Client: How does an antibody grip a surface that mixes oily side chains, acidic groups and exposed backbone, when every polar group it covers must give up water? My target is a DNA packaging protein from Brachyspira.

Target sequence: MMTNVVTLTEFKKFLNLEGIDYDDDILQLALDSAISYCNKVNETEYKRIDCPPEVKYAILGLATHYFESKTGEASQSEKVALEGVHRLLAIAREKFTL

Starting antibody Fv: VH: QVQLQESGPGLVKPSETLSLTCTVSGFPVLFSYWHWVRQAPGKGLEWLGVIYLFGGTNYNTPFTSRLTISVDTSKNQFSLKLSSVTAADTAVYYCARWLASQYSHWGQGTLVTVSS VL: EIVLTQSPDFQSVTPKEKVTITCRASQSVSNKLHWYQQKPDQSPKLLIKHASTLASGIPSRFSGSGSGTDFTLTINSLEAEDAATYYCQQIYSKIKTFGQGTKLEIK

This is the structural model for those sequences.
């Protein structure tokens, strides 16, 4: 399992969590789940050094969705969020197969 | 840092479409939840709707037929369109970023008056 | 739709006194309720999150309590700067709603 292709520090910086007190364990779970999902969909163990930008944004976007869902409020359906993620992941597959 | 600013016409004629834009700086608009909230003069806060990551939306029940919230990634903006306006739609309109179960940032608000 | 009803609509209060504002939800919202302060010509300011947690930078004279349908905002020893309108908001539903507001004025 790869947990470092996007670090927790990078995810927190991306979200601009400045001034918002939050549980790092919940953030880390969201991030790990997003990394695992994106790697599985594209059948690739993305590494920090060679992760395409669109995959990095797919990870960050999905992690944000999981994080907001974990805060215990109702949010958009997972289907809608995943359609956006899959669009980004598909771009990475197309570039690879050319 | 993250900043939000509403813009659009301050005056809209009845039956026309009210159109507002929130310009976001310091954060990519596609990757957060964005809300619209309004307040009629002398009245309380009214939640209008949200646009989520990747474009899903939810609108407050009275607005489902008239309200559209959308995002423009090329300009880093999200927008509100409210059709068929009346004087009851006169209000200060706020855009806001929703993060970790709270509003992390607000725009300054913009007054829109619906009048002939 | 989840309706939030605040009480009172308006209260005139002497400085240093304790103020209590209530919010009742039309159905259970668990602890998913926030309290805001709004001064004229300003955006709302978060005071209390999730019914009882004090937001960052908010003075300790503010406190919140309740769960389910009945919630209370308390201001211990009111100060002149606390003259404002106060709103509750439920965040339990995908469709958020606000209470009608409670305006506090200083005698």
């Amino acid at each position: 399992m790869m947990t470092n292709v996007v670090t927790l520090t990078e995810f927190k910086k991306f979200l601009n969590l400045e001034g918002i007190d939050y549980d790092d364990d919940i953030l880390q779970l969201a991030l790990d789940s997003a990394i695992s999902y994106c790697n599985k969909v594209n059948e690739t163990e993305y590494k920090r050094i060679d992760c395409p930008p669109e995959v990095k944004y797919a990870i960050l976007g999905l992690a944000t969705h999981y994080f907001e869902s974990k805060t215990g409020e109702a949010s958009q359906s997972e289907k809608v969020a995943l359609e956006g993620v899959h669009r980004l992941l598909a771009i990475a597959r197309e570039k690879f197969t050319l | 840092q993250v900043q939000l600013q509403e813009s659009g016409p301050g005056l809209v004629k009845p039956s026309e479409t009210l159109s507002l834009t929130c310009t976001v700086s310091g954060f990519p608009v596609l990757f957060s939840y964005w809300h619209w909230v309004r307040q009629a003069p002398g009245k309380g806060l009214e939640w209008l709707g949200v646009i989520y990551l990747f474009g899903g939306t939810n609108y407050n029940t009275p607005f489902t037929s008239r309200l559209t919230i959308s995002v423009d990634t090329s300009k880093n903006q999200f927008s509100l369109k409210l059709s068929s306006v009346t004087a009851a739609d006169t209000a200060v309109y706020y855009c806001a970023r929703w993060l970790a179960s709270q509003y992390s940032h607000w725009g300054q608000g913009t007054l829109v008056t619906v009048s002939s | 739709e989840i309706v939030l009803t605040q009480s009172p609509d308006f209260q005139s209060v002497t400085p240093k006194e304790k103020v209590t504002i209530t919010c009742r939800a039309s159905q259970s919202v668990s602890n998913k309720l926030h309290w805001y302060q709004q001064k004229p010509d300003q955006s709302p300011k978060l005071l209390i999150k999730h019914a009882s947690t004090l937001a960052s930078g908010i003075p300790s004279r503010f406190s919140g309590s309740g769960s389910g349908t009945d919630f209370t905002l308390t201001i211990n020893s009111l100060e002149a700067e606390d003259a404002a309108t106060y709103y509750c908001q439920q965040i339990y539903s995908k469709i958020k709603t606000f209470g009608q507001g409670t305006k506090l004025e200083i005698k």

Consultant: It has to balance nonpolar burial with polar pairing. Every structure and binding change here is computed from modelled interfaces, and none is measured. Numbering is sequential along each chain. Antibody residues are marked heavy or light, and the rest are the target's.

Client: Any binding penalty from light p.Ser56Arg + p.Ile91Arg + p.Tyr92Phe? Light Ser56 grazes Gly19, light Ile91 grazes Glu73, and light Tyr92 has no lasting contact.

Consultant: Yes, a predicted penalty, so the start remains the current lead. Light Arg56 rests against Ile20, and light Arg91 hydrogen-bonds to the Thr71 backbone. However, heavy Leu99 and Gln102 both lose Ile20, which may outweigh those gains.

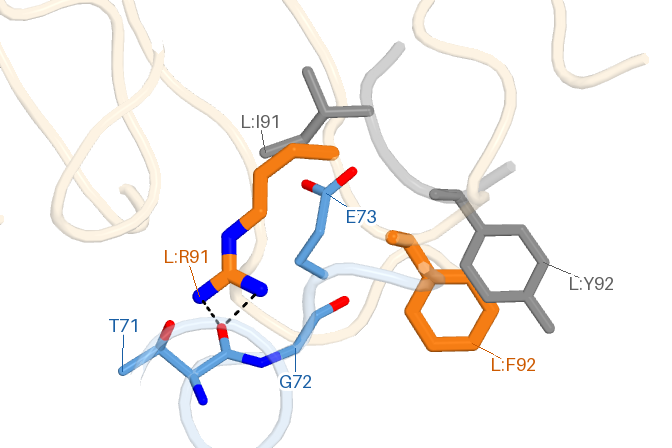
Light p.Ile91Arg + p.Tyr92Phe near Thr71 and Glu73, with old side chains gray, new ones orange and target residues blue. Dashes in these pictures mark polar contacts in a single prediction; some don't hold up in repeat predictions, and the text doesn't count them.

Client: Does heavy p.Gln102Phe reduce binding? The glutamine, in CDR-H3, lies against Ile20.

Consultant: Yes, the predicted drop is large. Phenylalanine meets Asn16 instead, heavy Leu99 loses Ile20, and heavy Ala100 loses its backbone hydrogen bond to Glu68. The rigid ring may displace the loop.

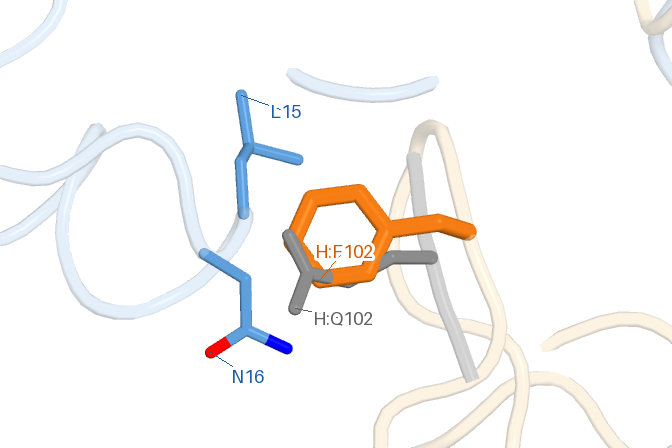
Heavy p.Gln102Phe near Leu15 and Asn16, with the old binder overlaid on the new pose.

Client: Can I order heavy p.Leu99Val without worrying about losing binding? That leucine touches Leu15, Leu17 and Ile20.

Consultant: Yes, binding is predicted to improve, and this mutant becomes the current lead. Valine keeps only Leu17, but the heavy Leu30 backbone now bonds to Tyr57, and heavy Tyr33 reaches Thr64. A compact side chain may let neighbouring loops settle better.

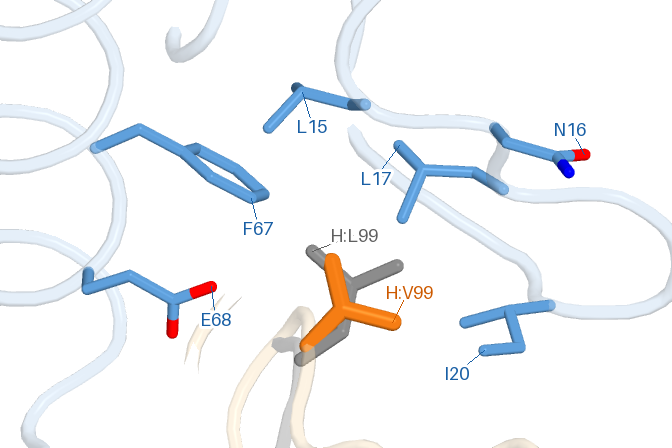
Heavy p.Leu99Val near Leu15, Leu17 and Ile20.

Client: Any penalty from heavy p.Phe31Met? This CDR-H1 ring sits against Phe14 and Tyr57.

Consultant: Yes, a penalty in the model. Methionine keeps both partners, and heavy Tyr33 gains hydrogen bonds to Glu68 and Ser75. The newly acquired Tyr57 bond and Thr64 contact disappear, though, which may explain the cost.

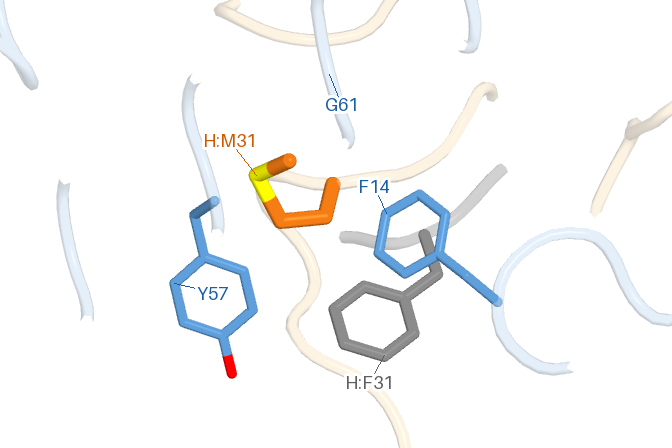
Heavy p.Phe31Met beside Phe14 and Tyr57.

Client: Does heavy p.Phe31Met + p.Tyr33Ser + p.Gln102Arg reduce binding? The phenylalanine touches Phe14 and Tyr57, the tyrosine Thr64 and Glu68, and the glutamine Ile20.

Consultant: No, predicted binding increases, and all three carry forward. The pose shifts, with methionine keeping both aromatic partners and serine making no stable contact. Heavy Arg102 hydrogen-bonds to the Asn16 backbone, and heavy Arg97 to that of Phe14. Arginine suits exposed carbonyls, but no single mutation can take the credit. Methionine was unfavourable alone, so context seems to matter.

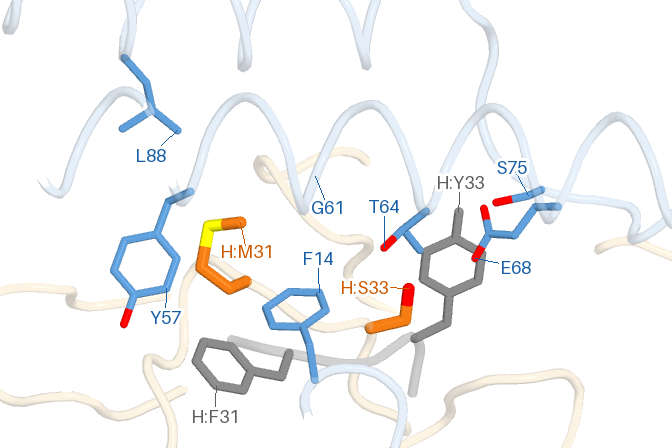
Heavy p.Phe31Met + p.Tyr33Ser near Phe14, Tyr57, Thr64 and Glu68.

Client: Can I safely order heavy p.Gly56Ser + p.Val99Trp + p.Ala100Tyr? The glycine skims Gln76, the valine now touches Leu15, and the alanine meets Leu17.

Consultant: No, expected binding falls sharply. The model finds no reliable placement, so there are no contacts to interpret. Two large adjacent rings could overcrowd CDR-H3.

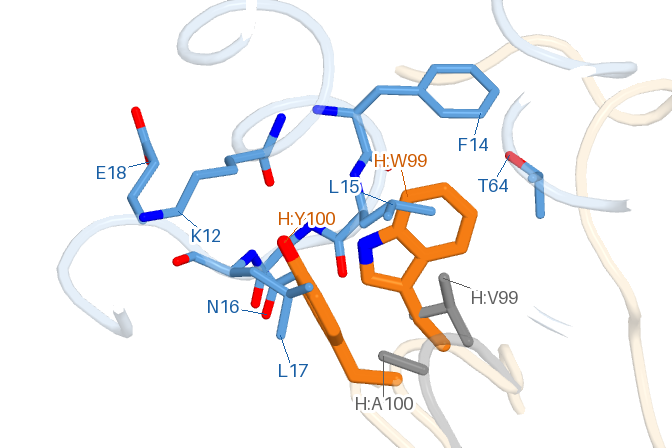
Heavy p.Val99Trp + p.Ala100Tyr near Leu15 and Leu17, overlaid on the earlier pose.

Client: Any penalty from reverting with heavy p.Val99Leu, where valine touches Leu15?

Consultant: Yes, a computed penalty. Leucine reaches Phe14, Leu15 and Thr64, while heavy Ala100 trades Leu17 for Leu15, Phe67 and a backbone bond to Glu68. More contacts need not mean a better fit: valine beats leucine in both backgrounds.

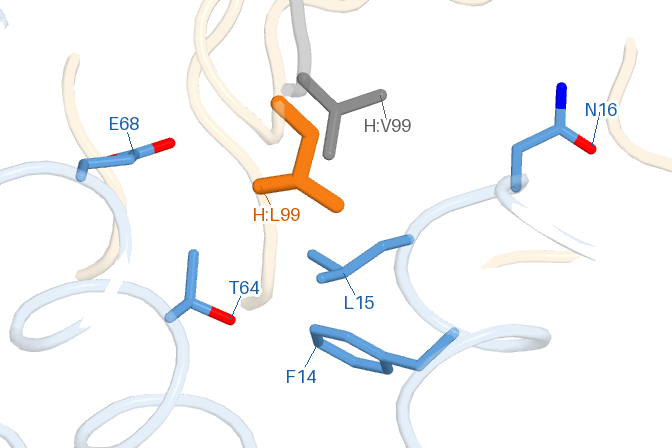
Heavy p.Val99Leu near Phe14, Leu15 and Thr64.

Client: Does heavy p.Val99Lys, at that same Leu15 contact, reduce binding?

Consultant: Yes, severely in the prediction, and no trustworthy pose emerges. Burying a charge beside Leu15 would probably carry a steep cost in lost hydration.

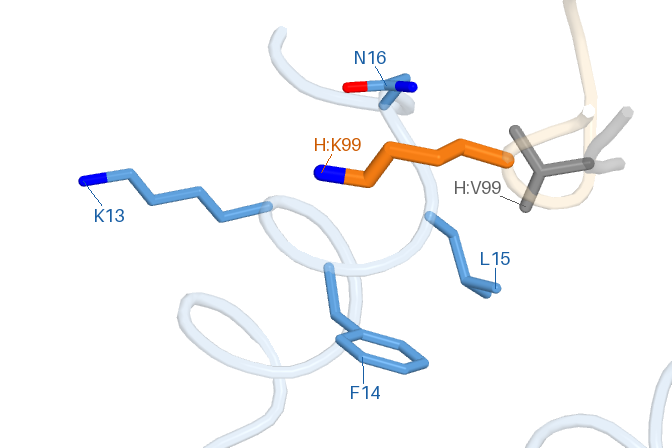
Heavy p.Val99Lys near Phe14 and Leu15.

Client: Can I order heavy p.Arg97Leu + p.Val99Ile + p.Arg102Ser without losing binding? The arginines bond to the Phe14 and Asn16 backbones, flanking valine's Leu15 contact.

Consultant: No, a large loss is predicted, and the docking is uncertain. Removing both arginines' hydrogen-bond donors is a plausible cause, though this mutant does not isolate it.

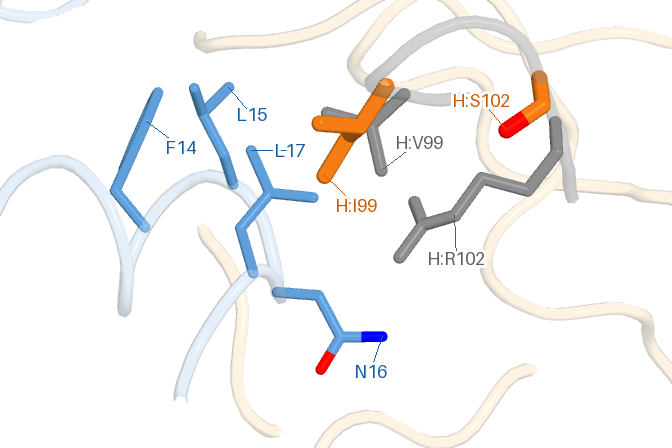
Heavy p.Val99Ile + p.Arg102Ser near Leu15 and Asn16.

Client: Any penalty from heavy p.Val99Ile alone, again replacing the valine on Leu15?

Consultant: None predicted, and no bonus either, so valine stays. That points toward the arginine replacements in the previous mutant. Isoleucine makes the same contacts as leucine, so contacts cannot explain their different outcomes. Branching close to the backbone, shared by valine and isoleucine, may suit this loop.

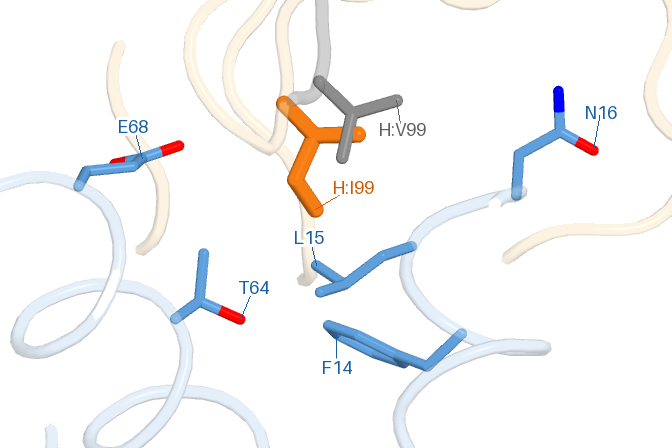
Heavy p.Val99Ile near Phe14, Leu15 and Thr64.

Client: Does heavy p.Leu53Val + p.Arg97Ser + p.Ser104Met reduce binding? The leucine touches Gly61 and Thr64, and its backbone bonds to Gln76. The arginine holds the Phe14 backbone, and the serine touches Asn16.

Consultant: Yes, predicted binding falls steeply, with no dependable pose. Both mutants lacking heavy Arg97 fare badly, suggesting an anchoring role, although each carries other mutations.

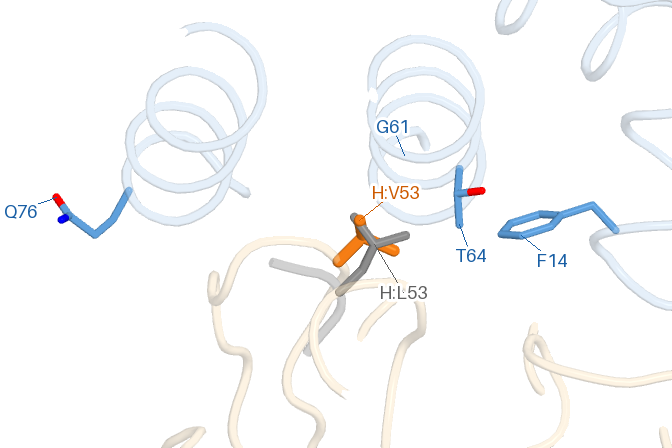
Heavy p.Leu53Val near Gly61, Thr64 and Gln76.

Client: Can I safely order heavy p.Leu53Arg, replacing that CDR-H2 leucine against Gly61 and Thr64?

Consultant: Yes, binding is expected to hold steady, leaving the current lead unchanged. Arginine keeps Thr64 and the Gln76 bond, and adds a salt bridge to Glu68. Heavy Phe54 loses Gly61 and Ala81, perhaps cancelling the gain.

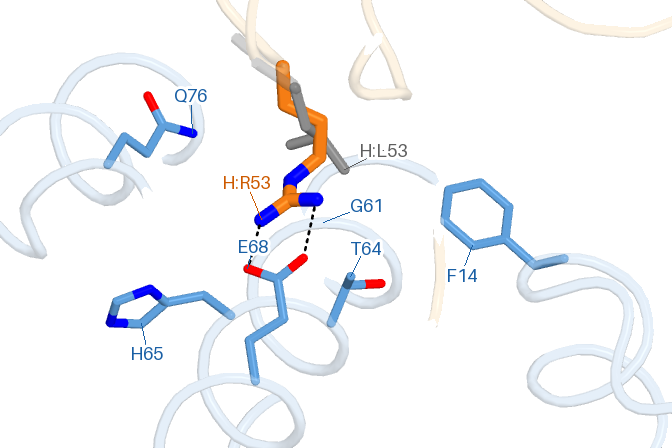
Heavy p.Leu53Arg near Thr64, Glu68 and Gln76.

Client: Any penalty from heavy p.Ser33Asn? The serine has no consistent partner.

Consultant: None; it's a predicted bonus, and this becomes the current lead. Asparagine hydrogen-bonds to Glu68, and light Lys96 gains a salt bridge with Glu73. The amide probably reaches a carboxylate that serine is too short to engage.

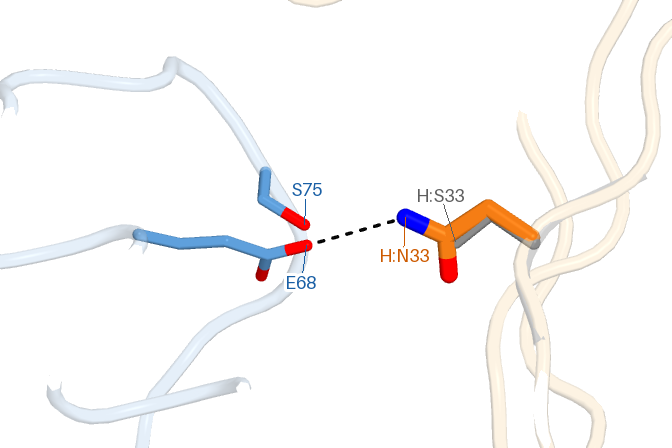
Heavy p.Ser33Asn near Glu68 and Ser75.

Client: Does heavy p.Phe54Asn reduce binding? The ring nestles among Gly61, Ala81, Gly84, Val85 and Leu88, and the residue's backbone bonds to Arg87.

Consultant: Yes, greatly in the model. Asparagine instead touches Val80 and bonds to Glu83, while heavy Asn33 loses Glu68. The target's small helical residues probably leave a nonpolar hollow that a ring fills and an amide cannot.

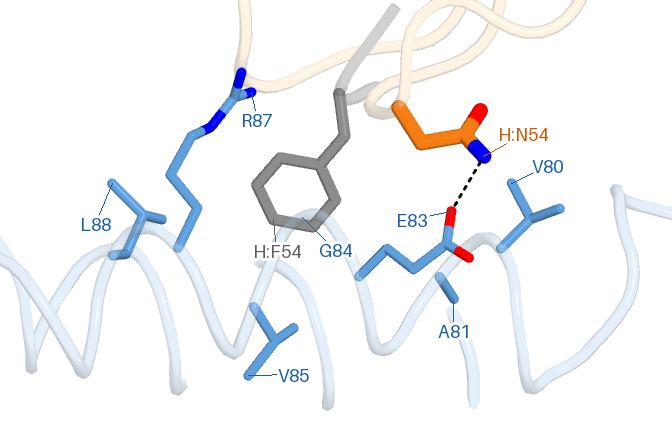
Heavy p.Phe54Asn near Val80, Glu83, Gly84 and Leu88.

Client: Can I order heavy p.Leu53Asn + light p.Ile91Arg + light p.Lys94Gly without losing binding? The leucine contacts Gly61, Thr64 and Gln76, the isoleucine brushes Glu73 and Ala74, and the lysine lies along Ala74 and Ser75.

Consultant: Yes, predicted binding holds, though the mutations are not carried forward. Heavy Asn53 adds a hydrogen bond to Gln76. Light Arg91 pairs with Glu73 and bonds to the Thr71 and Gly72 backbones, while light Gly94 only grazes Ala74. Polar gains may simply offset lost packing.

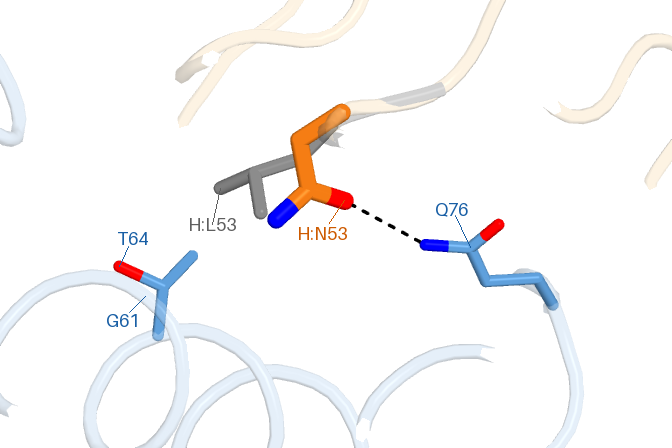
Heavy p.Leu53Asn near Gly61, Thr64 and Gln76.

Client: Which design is best overall?

Consultant: The one carrying heavy p.Phe31Met + p.Tyr33Asn + p.Leu99Val + p.Gln102Arg relative to the start. Its predicted binding is far better, and its interface is confidently modelled.

Final sequence: VH: QVQLQESGPGLVKPSETLSLTCTVSGFPVLMSNWHWVRQAPGKGLEWLGVIYLFGGTNYNTPFTSRLTISVDTSKNQFSLKLSSVTAADTAVYYCARWVASRYSHWGQGTLVTVSS VL: EIVLTQSPDFQSVTPKEKVTITCRASQSVSNKLHWYQQKPDQSPKLLIKHASTLASGIPSRFSGSGSGTDFTLTINSLEAEDAATYYCQQIYSKIKTFGQGTKLEIK

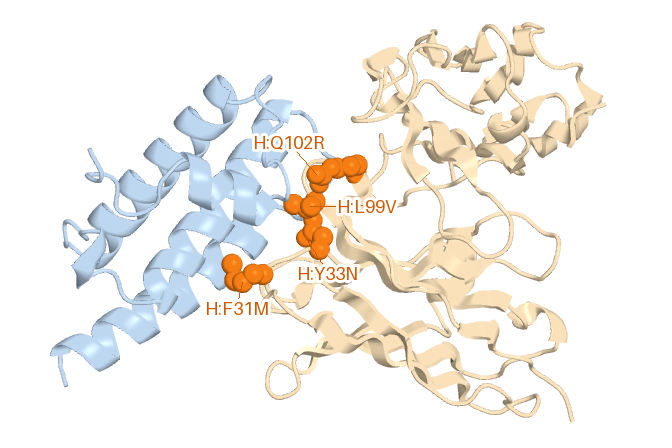
The final complex, with target pale blue, binder pale orange and side chains that differ from the start as orange spheres.

Client: So what does this target want from a binder?

Consultant: The predictions favour an aromatic ring at heavy 54 against Gly84, Val85 and Leu88, and valine or isoleucine at heavy 99 beside Leu15. Nonpolar heavy 31 covers Phe14 and Tyr57, with the preferred residue apparently depending on context.

Around that packing they favour hydrogen-bond donors: asparagine at heavy 33 for Glu68 and, less certainly, arginines at heavy 97 and 102 for the Phe14 and Asn16 backbones. Heavy Trp98, heavy Ser101 and light Lys96 engage Glu73, though no mutation tests them. Heavy 53 tolerates some polar replacements.

They argue against leucine or lysine at heavy 99, phenylalanine at heavy 102, probably paired bulky rings at heavy 99 and 100, and trading the heavy 54 ring for a small polar side chain.